# Side-chain substitutions in a minibinder against KdsC

The target is KdsC, the 3-deoxy-D-manno-octulosonate 8-phosphate phosphatase from Pseudomonadota: MITEKLKKIKLVITDIDGVLTDGLLHYDANGEAIKSFHVRDGLGIRMLIESGIQVAVLSGRDSSILRKRIADLKISHFILGKLEKESACFQLMQQNNVAAEETAYIGDDSVDLPAFAVCGLSFTVADAPQYVKTCADYVLQLGGGKGAFREMSDMILEAQGKSEVYATAKGFLKTVEKMTQ

The starting design is a 63-residue minibinder: SIEMLKQGVLYFKKERDAERAKFIEVKNNGKSSVEEKFEAVRKLLKAVFPYEYMKAQYERAKQ

This is the structural model for those sequences.
Amino acid sequence: MITEKLKKIKLVITDIDGVLTDGLLHYDANGEAIKSFHVRDGLGIRMLIESGIQVAVLSGRDSSILRKRIADLKISHFILGKLEKESACFQLMQQNNVAAEETAYIGDDSVDLPAFAVCGLSFTVADAPQYVKTCADYVLQLGGGKGAFREMSDMILEAQGKSEVYATAKGFLKTVEKMTQ
Amino acid sequence: SIEMLKQGVLYFKKERDAERAKFIEVKNNGKSSVEEKFEAVRKLLKAVFPYEYMKAQYERAKQ
């Protein structure tokens, strides 16, 4: 049912808090001190990129922690500190020369609803509020920070016939070689 | 009564489902403007909140 939409995806735009993290903010007296990311999501991001599907980060927050994670994953496209998710999605689509129908968005809260409306395929996580789930095209079985992004990235790669990058020893070795380059 | 709550849930579910179908159609229409898409989201949210409220009341009353 969503398989035809999955086949068209050339760009994945992801929120961070509540998607790549569990949504908790770990504060001390100086502000946010720690973010926890799931290792399987990180590999999911790398597999998409190595398979020719661009990944962009779109977050209303901007922090050195987030920028470090983006750099470690070699993500080239990001917009941080912007609450107007719709205009940011159009900017990212234009930068990547993709149409809305070629763009997937994953988010978890009301601030993501404008992005759901303008991106061709929208995902939300298992622990998102029910009204967010109602507005999404697909509700993932895993929660934010618990592998939800990886669940989505595997769906995209499988639909596009690109699951070889992790499902066979030969495909895995090719993926590892690209990551070391 | 529990039956009145159940009838409320069914009524608001139909309203929510109708608005969701309209939103999906508008979103997937290649000719829809951004403003039309936002209006469709706004209408869907207006239908979602009464449904979720009534559903929560019904589930509480069943306990």
């Amino acid at each position: 049912m969503i398989t035809e939409k999955l086949k068209k995806i050339k760009l994945v735009i992801t929120d961070i808090d509540g998607v790549l993290t569990d949504g908790l903010l770990h504060y001390d007296a100086n502000g946010e001190a720690i973010k926890s990311f799931h290792v399987r999501d990180g590999l999911g991001i790398r597999m998409l990129i190595e398979s020719g599907i661009q990944v962009a980060v779109l977050s209303g927050r901007d922090s050195s922690i987030l920028r470090k994670r983006i750099a470690d994953l070699k993500i080239s496209h990001f917009i941080l500190g912007k609450l107007e998710k719709e205009s940011a999605c159009f900017q990212l689509m234009q930068q990547n020369n993709v149409a809305a129908e070629e763009t997937a968005y994953i988010g978890d809260d009301s601030v993501d609803l404008p992005a759901f409306a303008v991106c061709g395929l929208s995902f939300t996580v298992a622990d998102a509020p029910q009204y967010v789930k109602t507005c999404a095209d697909y509700v993932l079985q895993l929660g934010g920070g618990k592998g939800a992004f990886r669940e989505m990235s595997d769906m995209i790669l499988e639909a596009q016939g690109k699951s070889e990058v992790y499902a066979t020893a030969k495909g895995f070795l090719k993926t590892v070689e690209k990551m070391t380059q | 009564s529990i039956e009145m709550l159940k009838q409320g849930v069914l009524y608001f579910k139909k309203e929510r489902d109708a608005e969701r179908a309209k939103f999906i159609e508008v979103k997937n229409n290649g000719k829809s403007s951004v403003e039309e898409k936002f209006e469709a989201v706004r209408k869907l949210l207006k239908a979602v909140f009464p449904y979720e409220y009534m559903k929560a009341q019904y589930e509480r009353a069943k306990q």

The target site combines helical residues, including Leu113, Pro114, Ala117, Tyr131, Thr134 and Cys135, with the loop residues Cys119, Gly120, Ala136 and Asp137. Every structure here is computed, and each substitution's effect is inferred from those predictions rather than measured. Each step modifies the current lead, the best design up to that point.

## I24F

What happens when a phenylalanine replaces Ile24 in the binder's first helix? I24F is predicted to bind far more tightly. The starting design cannot be placed reliably on the target, whereas Phe24 rests against the target's Ala136 and Asp137. A broad, flat ring probably covers this loop better than a branched side chain does. This variant becomes the current lead.

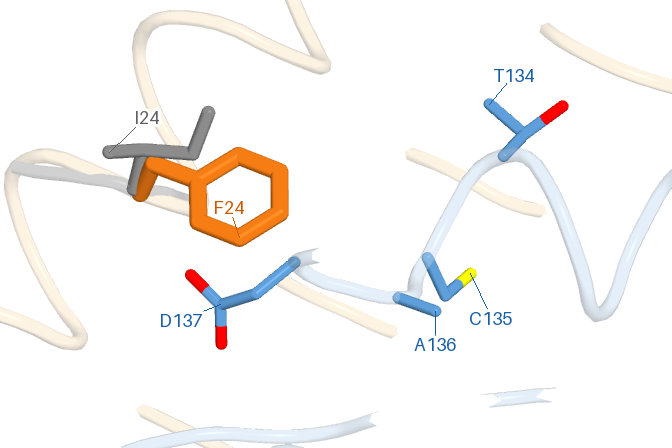
I24F beside target residues Thr134 to Asp137, with the old side chain gray, the new one orange and the target's residues blue. These views use one predicted model apiece and draw its polar contacts as dashes; the discussion ignores those that don't recur across predictions.

## V48A and E52D

What comes of shortening two side chains in the second helix? With V48A and E52D, predicted binding is tighter, and both are carried forward. Val48 lay against the target's Tyr131 and Thr134, while Ala48 only grazes Thr134. Asp52 keeps the contact with target Gln130, and binder Leu45 now reaches target Cys135. Smaller residues may let the helix settle closer, though neither substitution can be credited alone.

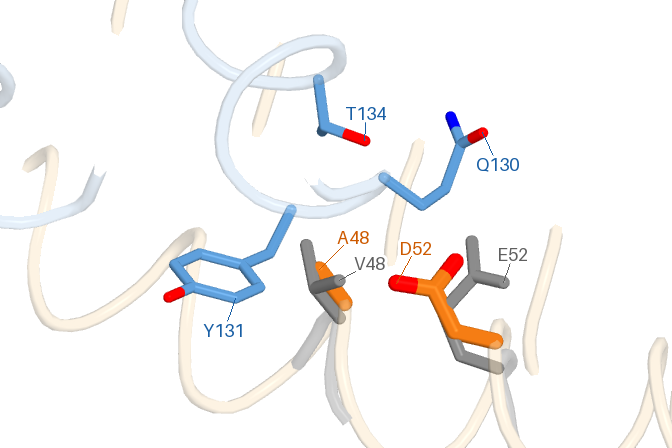
V48A and E52D with target Gln130, Tyr131 and Thr134.

## K37F and V41R

How does the second helix respond to K37F with V41R? The pair is predicted to bind far more weakly. Lys37 touched target Ala117 and Val41 touched target Cys135, but the variant has no dependable placement. A long, charged arginine may suit that nonpolar patch poorly, although Phe37 could also be responsible.

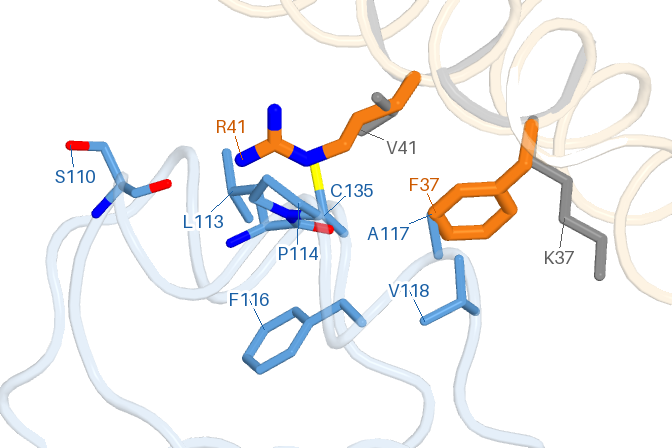
K37F and V41R laid onto the earlier design's pose, near target Leu113, Ala117 and Cys135.

## D17L and D52E

What if Asp17 becomes leucine while position 52 returns to glutamate? Modelled binding is much weaker with D17L and D52E. Position 17, in the first helix, has no consistent target partner in either form, and position 52 meets target Gln130 in both. The contacts do not explain this loss.

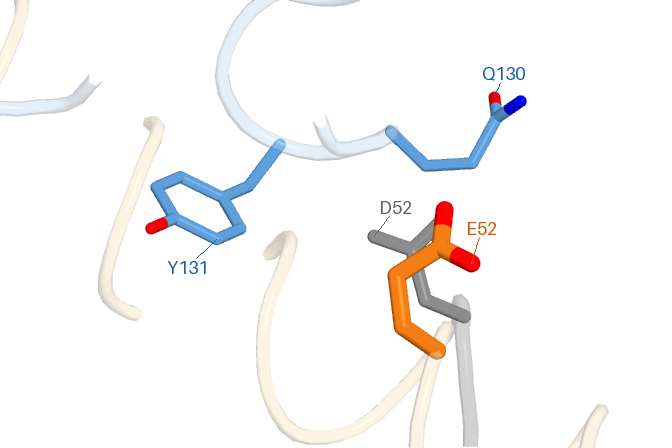
D52E beside target Gln130 and Tyr131.

## F24I and D52E

Where does restoring two starting residues leave the design? F24I with D52E is expected to bind far more weakly. The ring that covered target Ala136 and Asp137 is gone, and no reliable complex emerges. The first step points to Phe24 as the likelier cause, since it gave a defined interface even with Glu52 present.

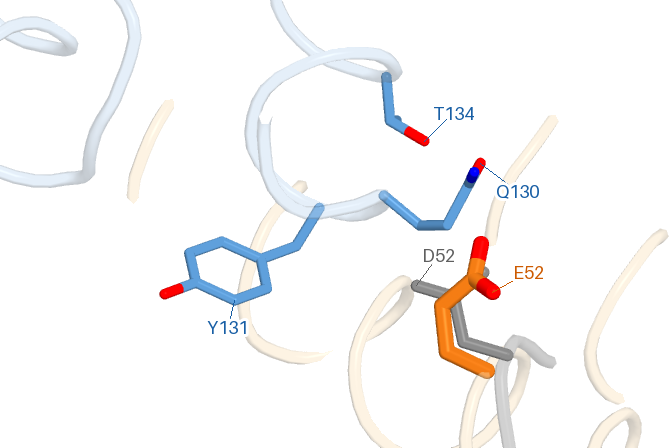
D52E with target Gln130, Tyr131 and Thr134.

## R20Q and F38N

What does an amide side chain in each helix do? R20Q and F38N weaken predicted binding sharply, leaving the binder's position uncertain. Arg20 had hydrogen-bonded to the target backbone at Thr134 and Ala136, and Phe38 had leaned on target Glu86, Pro114 and Ala117. Glutamine has less reach and asparagine much less nonpolar surface, so either could contribute.

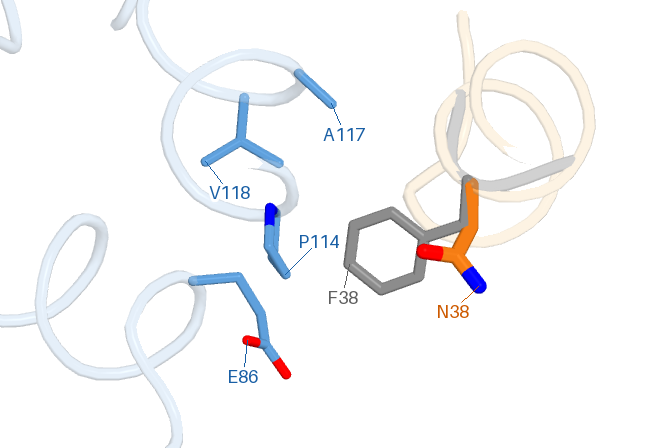
F38N laid onto the earlier design's pose, near target Glu86, Pro114, Ala117 and Val118.

## L45V and D52L

How does the design fare with L45V and D52L? Predicted binding is about the same, so the current lead stays. Leu45 touched target Leu113, Tyr131 and Cys135, of which Val45 keeps only Tyr131. Leu52 retains target Gln130 and adds Tyr131, while binder Lys27 loses its hydrogen bond to target Ser122. Gains and losses may cancel.

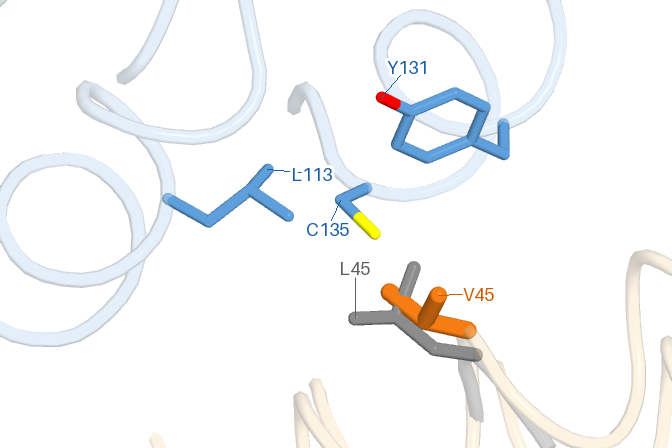
L45V among target Leu113, Tyr131 and Cys135.

## F38M

What if methionine takes the place of Phe38? F38M is predicted to bind about as tightly as the current lead and is not adopted. Of the ring's target partners, Glu86, Pro114 and Ala117, methionine keeps only Pro114. This suggests that nonpolar contact with the proline matters more than aromatic character.

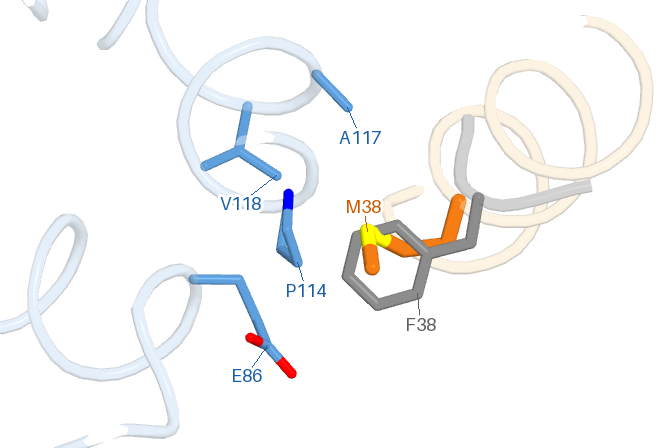
F38M facing target Glu86, Pro114, Ala117 and Val118.

## F24N

How does asparagine compare with phenylalanine at position 24? F24N is predicted to bind far more weakly. Without the ring against target Ala136 and Asp137, the binder again lacks a clear placement. Both polar asparagine and nonpolar isoleucine fall short, so size and shape probably count here beyond hydrophobicity alone.

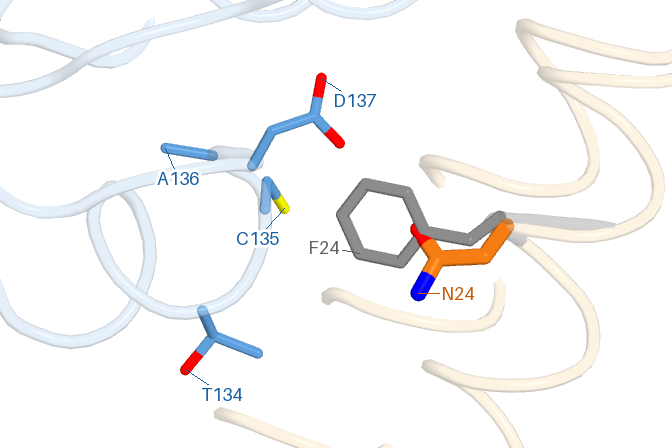
F24N next to target Thr134, Cys135, Ala136 and Asp137.

## L44H

What follows from putting histidine at position 44 in the second helix? Computed binding is weaker with L44H. Leu44 nestled against target Thr134 and Cys135. His44 still touches Thr134 and hydrogen-bonds to its backbone and side chain, but gives up Cys135. Binder Val41 also loses target Cys135, and binder Leu45 loses target Leu113. The new hydrogen bonds apparently cannot repay the lost packing and the cost of stripping water from polar groups.

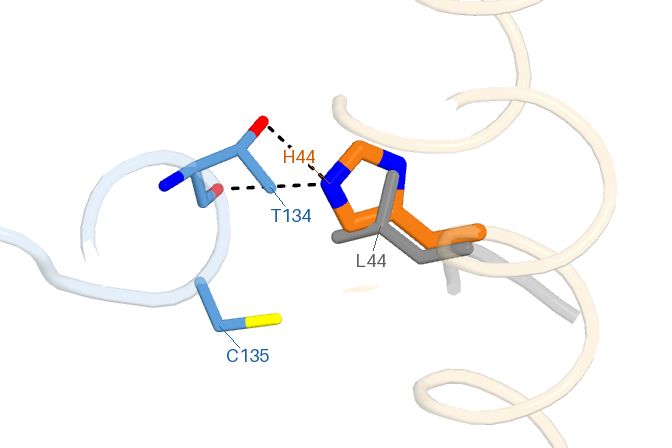
L44H beside target Thr134 and Cys135.

## K27H and L44T

What about threonine at that position, together with histidine at 27? K27H with L44T gives much weaker predicted binding, and the complex cannot be modelled with confidence. Lys27 had hydrogen-bonded to the target's Ser122 and to its backbone at Phe116 and Cys119, while touching Gly120 and forming a salt bridge with Asp137. Histidine, shorter and mostly neutral, is unlikely to reproduce that network. Threonine also offers target Thr134 and Cys135 less nonpolar surface than leucine, so the cause may be shared.

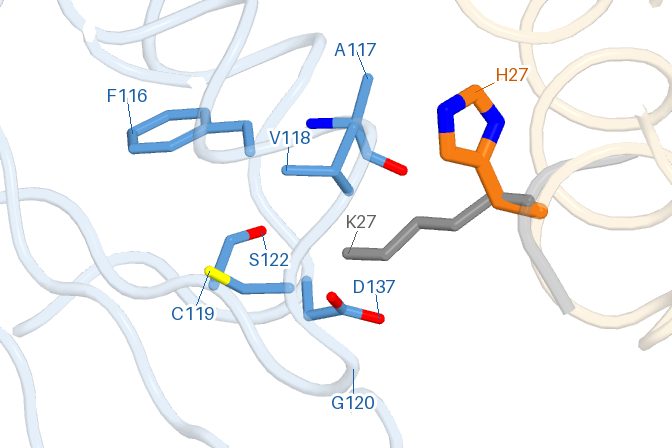
K27H laid onto the earlier design's pose, near target Phe116, Cys119, Ser122 and Asp137.

## V34F and A48L

What is the effect of enlarging two residues in the second helix? V34F with A48L is expected to bind much more weakly. Position 34 trades target Phe90 for Glu86, Pro114 and Val118, and Leu48 presses on target Tyr131 and Thr134. Meanwhile, binder Phe38 loses target Glu86 and Ala117, and binder Val41 loses target Cys135. The added bulk may make its contacts by displacing the helix in between.

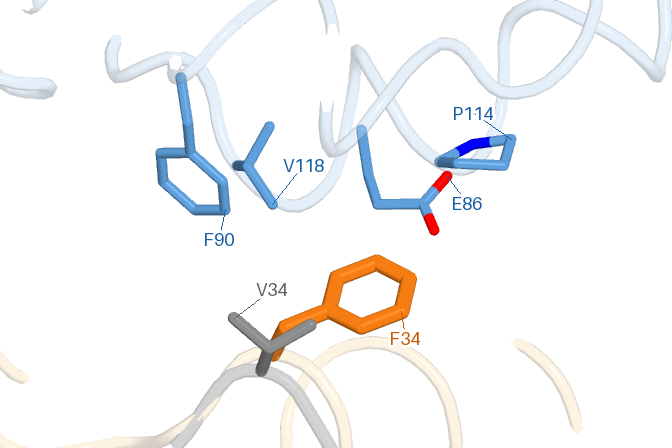
V34F with target Glu86, Phe90, Pro114 and Val118.

## R16E and V41F

How does a charge reversal at 16 combine with a ring at 41? Predicted binding is far weaker for R16E with V41F. Glu16 touches target Thr134 as Arg16 did, and Phe41 adds target Leu113 and Ala117 to Cys135. However, binder Lys37 loses target Ala117, and binder Lys27 no longer bonds to target Ser122 or sits near target Lys5. The ring may shift the binder, or the reversed charge may be costly.

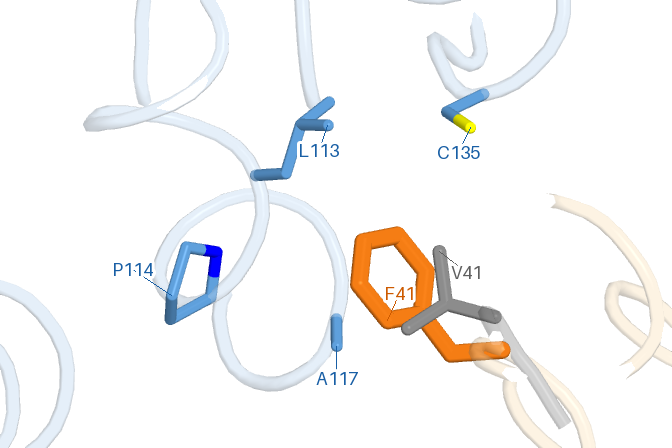
V41F among target Leu113, Pro114, Ala117 and Cys135.

## R20M

What changes when methionine replaces Arg20? R20M leaves predicted binding essentially unchanged, and the current lead keeps arginine. Hydrogen bonds to the target backbone at Thr134 and Ala136 give way to simple contact with Thr134. Those bonds seem replaceable, which hints that Asn38 was the larger problem in the R20Q and F38N pair, though glutamine need not behave like methionine.

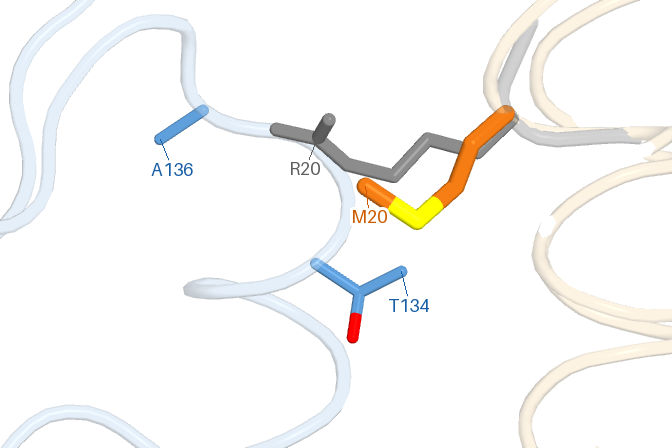
R20M beside target Thr134 and Ala136.

## F38L and F49L

What happens when two phenylalanines in the second helix become leucines? F38L with F49L is predicted to bind more tightly, and both are kept. Leu38 holds target Glu86 and Pro114 but releases Ala117, while Leu49 stays on target Tyr131. Binder Val41 gains target Ala117, and binder Asp52 hydrogen-bonds to the backbone of target Tyr131. In exchange, binder Arg20 loses its bond to target Ala136, and binder Leu45 leaves target Cys135. The smaller side chains may seat the helix better, but their separate effects are unknown.

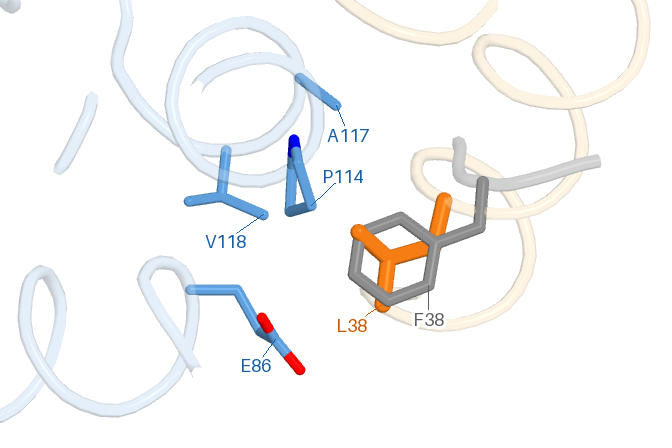
F38L facing target Glu86, Pro114, Ala117 and Val118.

## What KdsC wants from a binder

The best design overall carries I24F, F38L, V48A, F49L and E52D. It has a confidently modelled interface and is predicted to bind far more tightly than the start.

Its sequence is: SIEMLKQGVLYFKKERDAERAKFFEVKNNGKSSVEEKLEAVRKLLKAALPYDYMKAQYERAKQ

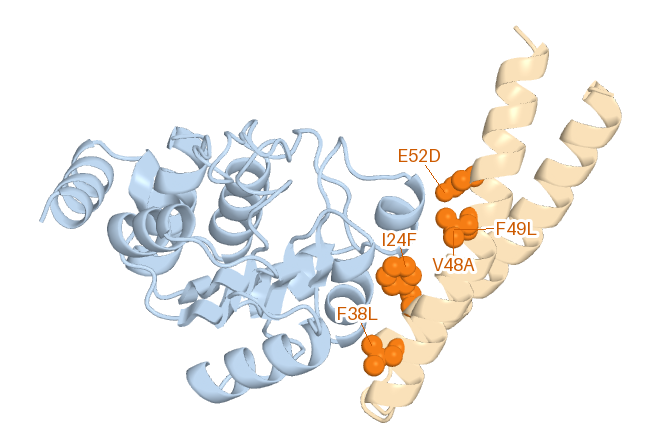
The whole final complex, with the target pale blue, the binder pale orange and the side chains that differ from the start as orange spheres.

On the binder's first helix, the predictions most clearly favor phenylalanine at 24, over target Ala136 and Asp137. They also support keeping Lys27, which reaches the target's backbone and Asp137 despite the like charge of target Lys5 nearby, although it is never changed alone. Position 20 accepts arginine or methionine.

On the second helix, they favor moderately sized nonpolar residues: Leu38 by target Pro114, and Val41, Leu44, Leu45 and Leu49 across the target surface formed by Leu113, Ala117, Tyr131, Thr134 and Cys135. Ala48 and Asp52 are favored as a pair.

The predictions argue against isoleucine or asparagine at 24 and histidine at 44. Less certainly, because the evidence comes from paired substitutions, they disfavor asparagine at 38, threonine at 44, arginine at 41 and added bulk at 34, 41 or 48. On this surface, a new contact appears useful only if the neighboring residues still fit.